# Side-chain swaps in a minibinder against a Bacillus isochorismatase-like protein

A phenylalanine on a loop was the landmark of this site on the target, an isochorismatase-like domain-containing protein from Bacillus. The site also took in a strand available for pairing and several helices bearing hydrophobic side chains.

Target sequence: MKQTLLVIDAQQALIDGSHGESSPVFNKEQLIRNINLVIGKAREKDIPAVFVRDLDIAGGEGEGFQVHNGIEVPEDAVTFNKTATNSFHGTGLLEHLRSQEIEHLVIMGCATQYALTLRSGRPQSADLMSL

Starting minibinder, 66 residues: MKITIIPLPQPNEKDPEEIKKLIEKMEKIAERLKKEGVDVIIAPDVDENGKLDDWNEGLSIDDLFP

Predicted structure:
Amino acid sequence: MKQTLLVIDAQQALIDGSHGESSPVFNKEQLIRNINLVIGKAREKDIPAVFVRDLDIAGGEGEGFQVHNGIEVPEDAVTFNKTATNSFHGTGLLEHLRSQEIEHLVIMGCATQYALTLRSGRPQSADLMSL
Amino acid sequence: MKITIIPLPQPNEKDPEEIKKLIEKMEKIAERLKKEGVDVIIAPDVDENGKLDDWNEGLSIDDLFP
Repeated sequence: MKQTLLVIDAQQALIDGSHGESSPVFNKEQLIRNINLVIGKAREKDIPAVFVRDLDIAGGEGEGFQVHNGIEVPEDAVTFNKTATNSFHGTGLLEHLRSQEIEHLVIMGCATQYALTLRSGRPQSADLMSL
Repeated sequence: MKITIIPLPQPNEKDPEEIKKLIEKMEKIAERLKKEGVDVIIAPDVDENGKLDDWNEGLSIDDLFP
């Protein structure tokens, strides 16, 4: 089964509550540990990891914009940058996943729950169903 | 297509009650996706203190990548 790990918005500023963010993520040490455990399992099984960064975090540049330095990002990971809540909007992510013929998508990271809501625009859940 | 979602807290979800609301919201979304024929899992759950469960509570990390 072709699988991909998708990590959304696991960025320094958001997790640490720095660079314009008011507070850290609740239980950030366990969050980072859990992200690394999932990444490690994916690497064990030769499953590629894809990262999405939000350009609104830390103004889209600098240390605060980067994936958190405690996260063990694979050397061959693919990264997309987004400006909308929906990670597929304007990013090429959907085309990438389709080109890899993905049959199973594991999604983690900050804000995934908001991306799945139907509150405004095309929700991420609609794009997920289109795969 | 199979989708596994590992919900992670936001900065504005600072206590166990806010985390519990997050999980309930994710479960509603998962039910809608299941009705549309998408195989959806939400893992892991959170404990009463808002901590993500370790991987022993009905799901293992091995279940994420069958």

The binder's first strand paired with target residues E103 to I107. Its helix ran past target F26, Q113, L116 and M129, and its tail laid F65 among target V38, K41, A42, I47 and V106. All structures and binding effects described here were computed, not measured. Each variant was made from the best design so far, called the parent sequence.

Variant 1. K2Y/V38Y replaced binder K2, which lay against target H104 and made backbone hydrogen bonds to E103 and L105, and binder V38, which touched target M129. Predicted affinity sank below that of the parent sequence. No reliable pose emerged, so the loss could not be traced to a contact or to either tyrosine.

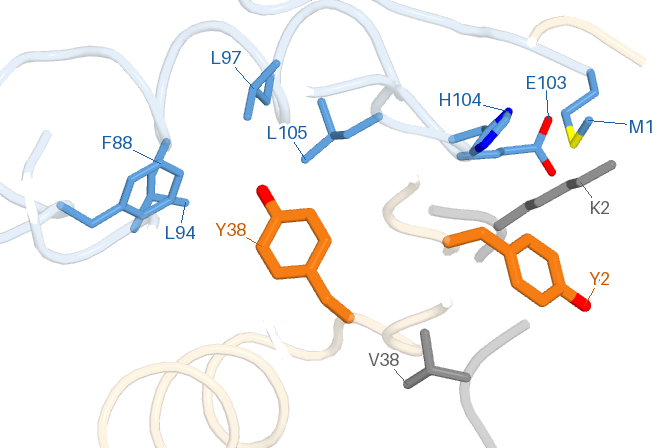
K2Y/V38Y near target E103, H104 and L105, with old side chains gray, new ones orange and target residues blue. These views use one predicted model apiece and draw its polar contacts as dashes; the description keeps to bonds found in a majority of the models.

Variant 2. V46I enlarged a binder loop residue that had no lasting contact with the target. Binding was expected to rise, and the swap was carried forward. I46 rested against target N34 and formed a backbone hydrogen bond with it, while binder D47 gained one to target Q30. Binder L8 moved from target I35, M108 and G109 to C110. The extra carbon may have helped seat the loop against the target helix.

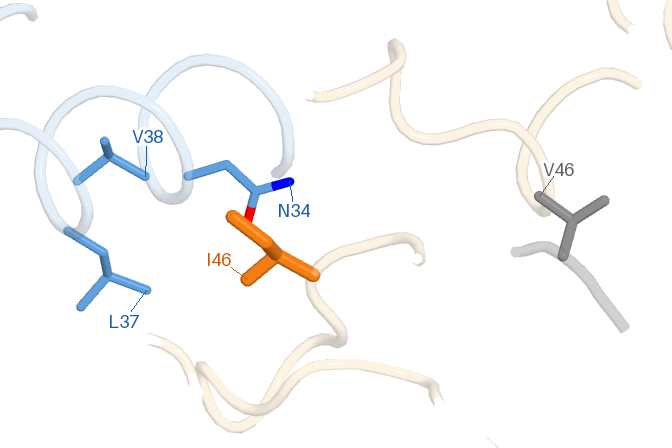
V46I beside target N34, L37 and V38.

Variant 3. E48L/F65L changed E48, which grazed target Q30 and R33, and F65, which nestled among target V38, K41, A42, K45, I47 and V106. Judged against the parent sequence, the modelled hold was looser. L48 reached target N27, but L65 no longer packed against target V38 or K45, and hydrogen bonds to target Q3 and Q30 disappeared. Leucine may have underfilled the pocket, although neither swap was tested alone.

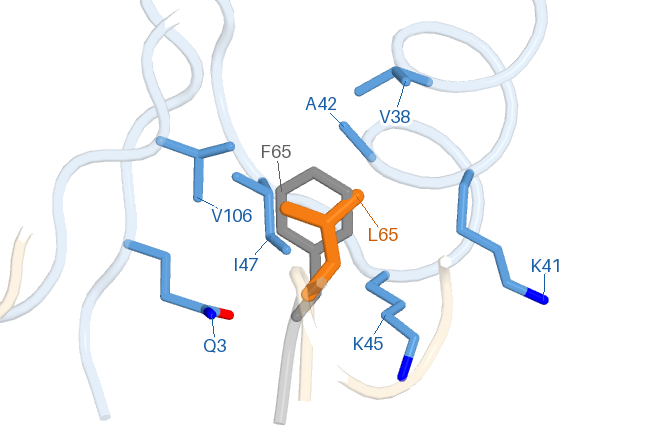
F65L among target V38, K41, A42, I47 and V106.

Variant 4. K2R exchanged the strand lysine beside target H104 for another positive residue. Predicted affinity stayed level, and the parent sequence was retained. R2 kept that contact and the bonds to target E103 and L105, presumably because they ran through the backbone, which either long, flexible residue could present equally well.

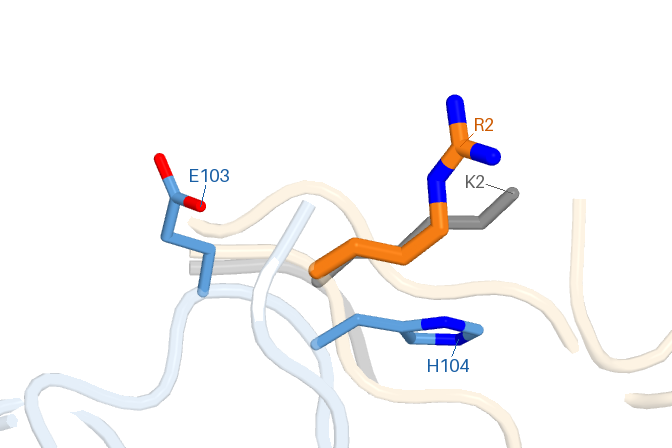
K2R beside target E103 and H104.

Variant 5. K14R altered a binder loop residue with no steady partner on the target. Binding was expected to hold, and the swap was not adopted. R14 only brushed target F26, apparently too lightly to matter, while binder D62 came near the like charge of target E44.

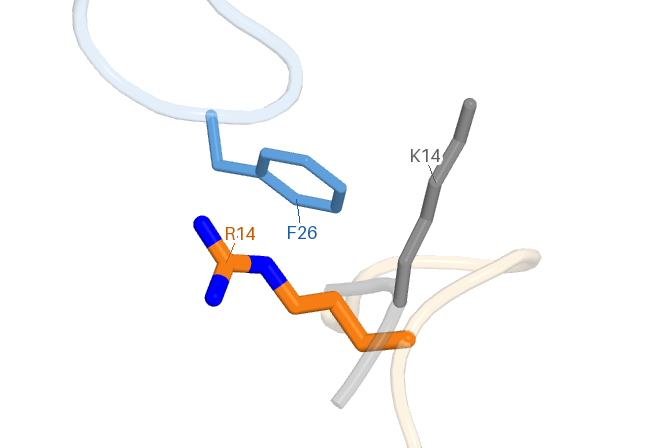
K14R near target F26.

Variant 6. I46M replaced the isoleucine resting on target N34. The computed grip was looser than that of the parent sequence. M46 scarcely reached N34 and lost the backbone hydrogen bond, and binder L8 slid from target C110 back to M108 and G109. Methionine is flexible and unbranched, so it may have braced the loop less well despite being hydrophobic.

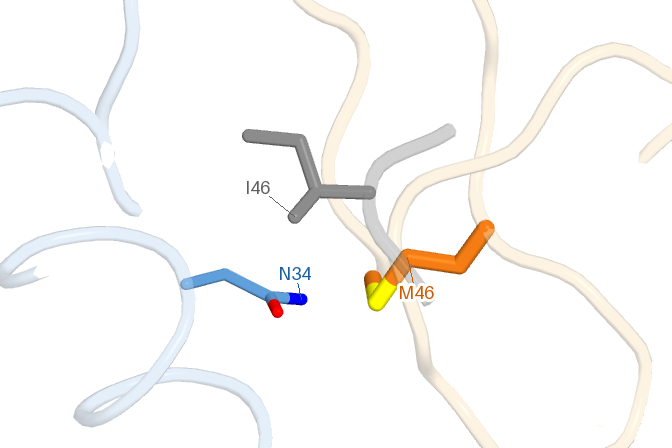
I46M beside target N34.

Variant 7. I46K/F65Y changed both the contact with target N34 and the ring lodged by target A42, I47 and V106. Predicted affinity dropped below that of the parent sequence. The pose shifted: K46 had no stable contact, Y65 left the pocket and merely skimmed target F26, and binder D62 lost its salt bridge to target K41. Burying a hydroxyl among hydrocarbon side chains can be costly, but the lysine could also have been responsible.

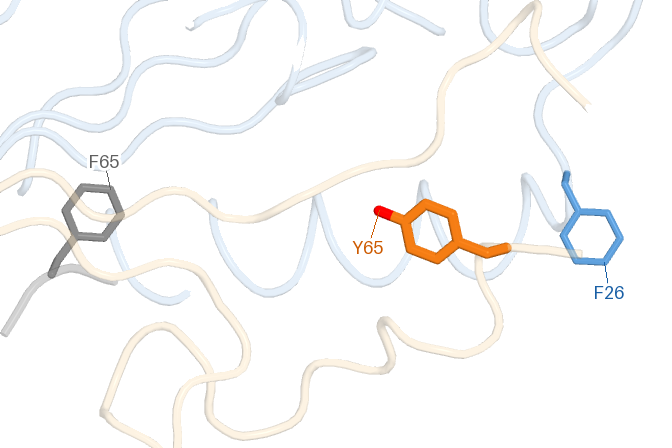
F65Y with target F26.

Variant 8. Q10F/P66N replaced Q10, which had no steady contact in the parent sequence, and the terminal P66, which touched target H104 and made a backbone hydrogen bond to Q3. Binding was expected to fall. F10 found target Q113, and N66 kept the bond but traded H104 for target M1. Binder F65 stopped packing against target K45, and the bond to target Q30 was lost. These losses may have outweighed the new contacts.

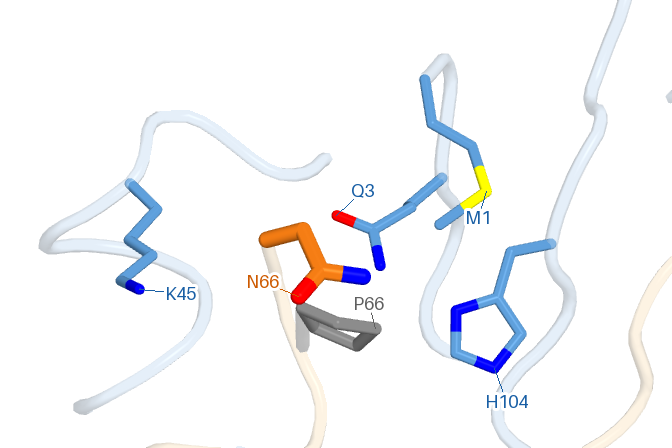
P66N among target M1, Q3, K45 and H104.

Variant 9. I46L/F65W swapped the residue on target N34 for its isomer and enlarged the ring in the pocket by target V38 and K41. Compared with the parent sequence, the modelled hold was weaker. L46 lost N34, which suggested that the position of the branch mattered. W65 reached target Q3 and L5 but gave up K41 and the backbone bond to K45, so either swap could have contributed.

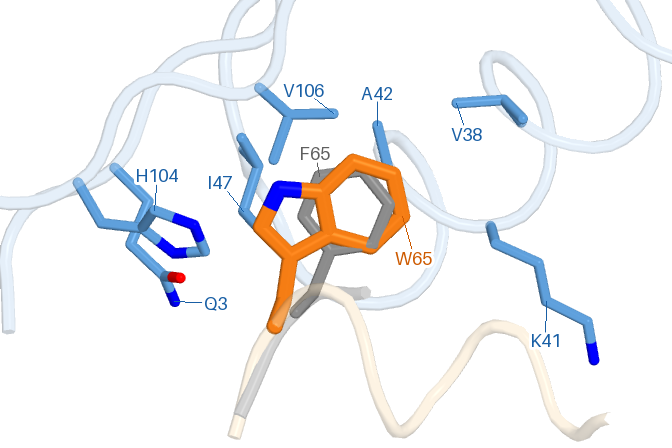
F65W among target Q3, V38, K41, I47 and V106.

Variant 10. K14E reversed the charge of a loop lysine that lacked a regular contact. Predicted affinity remained level with the parent sequence, which was kept. E14 lay against target F26 without evident benefit. Since lysine, arginine and glutamate fared alike, charge seemed unimportant here.

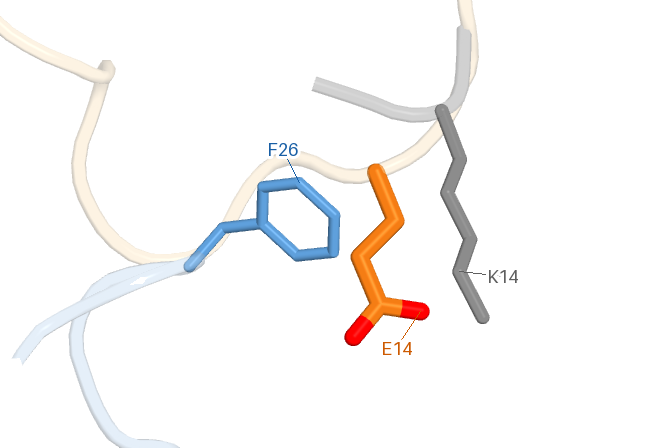
K14E near target F26.

Variant 11. I3V/I5H changed two strand isoleucines: I3 pressed on target I107 and L128, and I5 lightly touched target I107 and L116. Binding was expected to fall steeply. The binder adopted a different pose in which neither new residue held a contact. Shortening one side chain and making the other polar probably undermined the hydrophobic face that supported strand pairing.

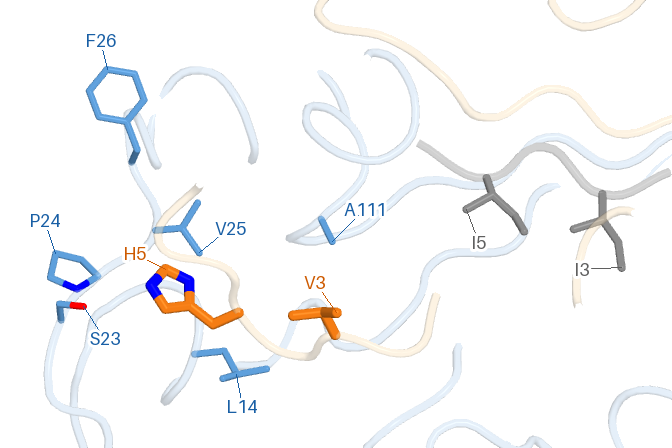
I3V/I5H with target L14, V25, F26 and A111.

Variant 12. M1N/K2Q replaced binder M1, which lay on target I102, E103 and L131, and K2, which paired with the target strand beside H104. The computed hold was far looser than that of the parent sequence. No pose could be assigned with confidence. Losing methionine's hydrophobic packing or lysine's long, charged side chain may have unsettled the end of the strand.

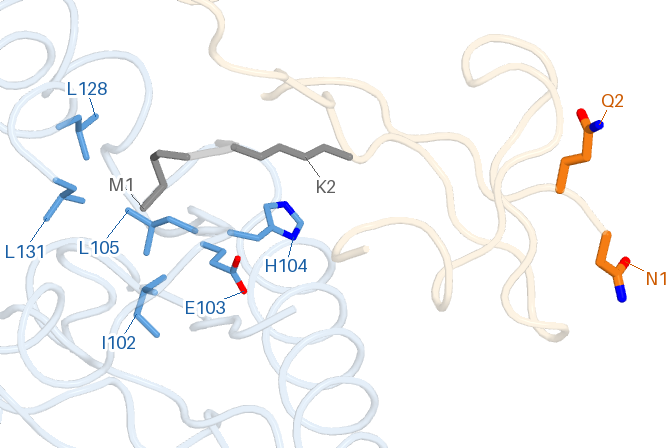
M1N/K2Q near target I102, E103, H104 and L131.

Variant 13. I5F/L22S altered I5, in light contact with target I107 and L116, and the helix residue L22, which leaned on target Q113. Predicted affinity stayed about level, leaving the parent sequence in place. F5 settled against target I107 and Y114, whereas S22 made no lasting contact. A gain may have offset a loss, or both swaps may have mattered little.

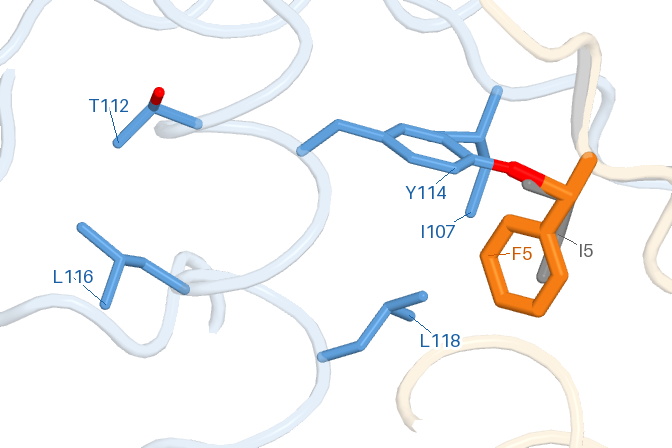
I5F among target I107, T112, Y114 and L116.

Variant 14. F65W, this time alone, enlarged the ring held among target V38, K41, A42 and their neighbors. Binding was expected to decline. W65 added target Q3 and L5 but lost V38, K41 and the backbone bond to K45, and binder P66 came off target H104. The pocket appeared to suit a single ring better than the broader indole.

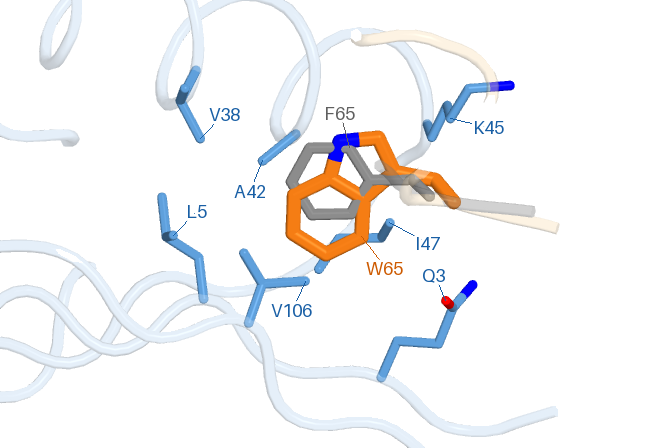
F65W among target Q3, L5, V38, K45 and I47.

Variant 15. Q10G/K35R changed a loop residue and a helix residue, neither in steady contact with the target. Judged against the parent sequence, the modelled hold was firmer, and both swaps were carried forward. G10 just grazed target V25 and C110, R35 found no regular partner, and binder L8 moved from target C110 to I35, M108 and G109. Glycine may have let the loop relax, but similar L8 movements had accompanied losses, so the contacts did not explain the gain.

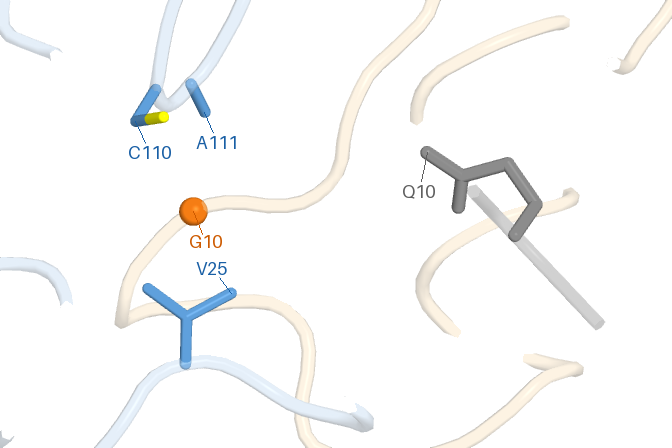
Q10G near target V25, C110 and A111.

Variant 16. K2R/T4V changed K2, beside target H104, and T4, which hydrogen-bonded to that histidine, touched target V106 and paired with L105 and I107. Predicted affinity rose, and this variant became the parent sequence. V4 gave up the bond to H104 but kept the pairing and the V106 contact, while R2 matched lysine's contacts. Binder N12 and N49 gained hydrogen bonds to target Y114 and N27, respectively. Because K2R alone had been neutral in an earlier parent, T4V was the likelier contributor. Valine keeps threonine's strand-favoring branch and offers a hydrophobic neighbor a methyl in place of a hydroxyl.

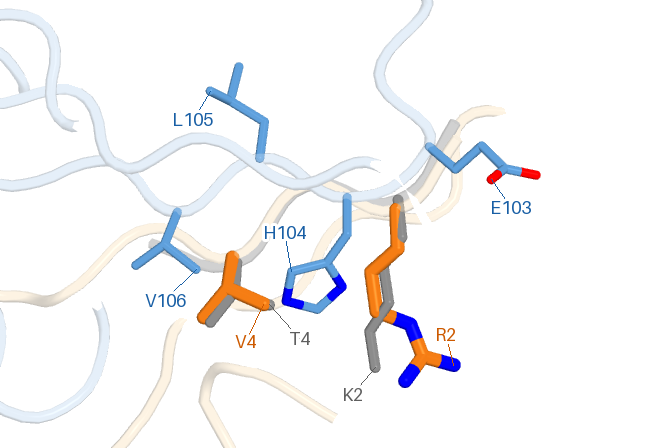
K2R/T4V along target E103, H104, L105 and V106.

Variant 17. I5R/P16I replaced I5, by now seated against target I107, T112 and L116, and P16, which rested on target F26. Binding was expected to fall sharply. In a different pose, R5 barely reached target T117 and I16 had no stable contact. A charge in that largely hydrophobic patch was a plausible cause, in line with the histidine variant, although losing proline could also have disturbed the start of the helix.

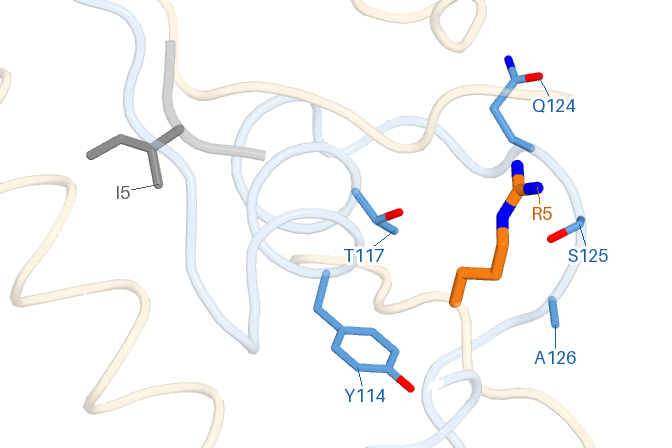
I5R with target Y114, T117 and S125.

Variant 18. D15T/I19V altered two binder residues at target F26, which D15 brushed and I19 pressed against. The computed grip was looser than that of the parent sequence. Both contacts persisted, and binder P9 and K14 even added contacts with target F26 and P24, respectively. The contacts therefore offered no clear reason for the loss.

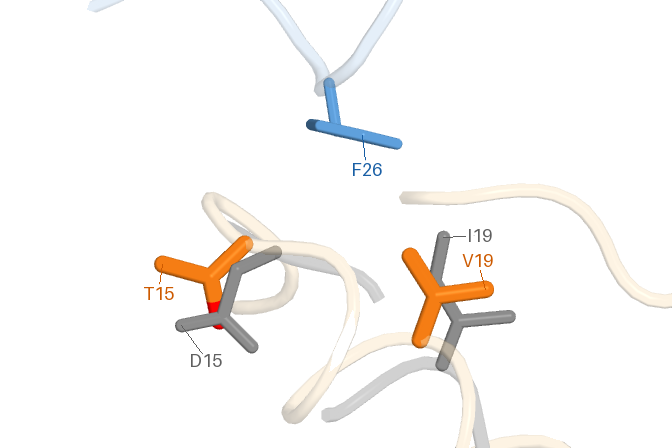
D15T/I19V around target F26.

Variant 19. D15T alone replaced the aspartate at the edge of target F26. Predicted affinity stayed level with the parent sequence, and the swap was not kept. T15 touched the ring just as lightly. This pointed to I19V as the liability in the preceding pair, perhaps because the shorter valine covered the ring less fully.

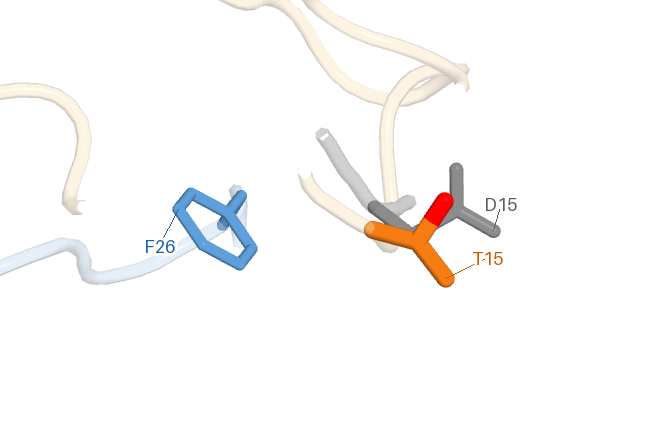
D15T beside target F26.

The best design was variant 16, which carried K2R/T4V/Q10G/K35R/V46I. Its predicted binding was far better than that of the starting design, and its interface was modelled with confidence.

Final sequence: MRIVIIPLPGPNEKDPEEIKKLIEKMEKIAERLKREGVDVIIAPDIDENGKLDDWNEGLSIDDLFP

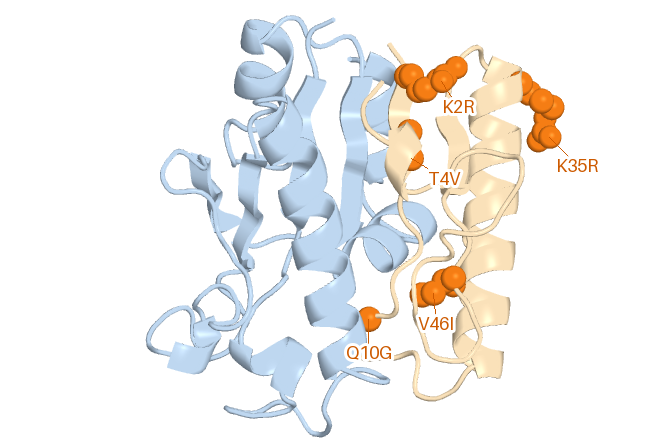
The final complex, with the target pale blue, the binder pale orange and side chains that differ from the start as orange spheres.

For this target, the predictions favored a binder strand paired with target E103 to I107 and backed by hydrophobic side chains: methionine at binder position 1, isoleucine at 3, 5 and 6, and valine at 4. Lysine or arginine served at position 2, and phenylalanine was tolerated at 5 alongside L22S. The largest predicted losses all came from double swaps that put a polar or charged residue at position 1 or 5.

At the other end, the predictions favored phenylalanine at binder position 65, with D62 nearby to pair with target K41. Tryptophan was worse there, as were the pairs containing leucine or tyrosine. Isoleucine was preferred at binder position 46, although in the final model L8, G50 and L52 made the contacts with target N34. Along the binder helix, P16 and I19 covered target F26 and seemed best left intact, while L22, M26, I29 and L33 supplied further nonpolar contacts. Glycine at binder position 10 and arginine at 35 were favored as a pair, and the swaps tried alone at 14 and 15 made little predicted difference.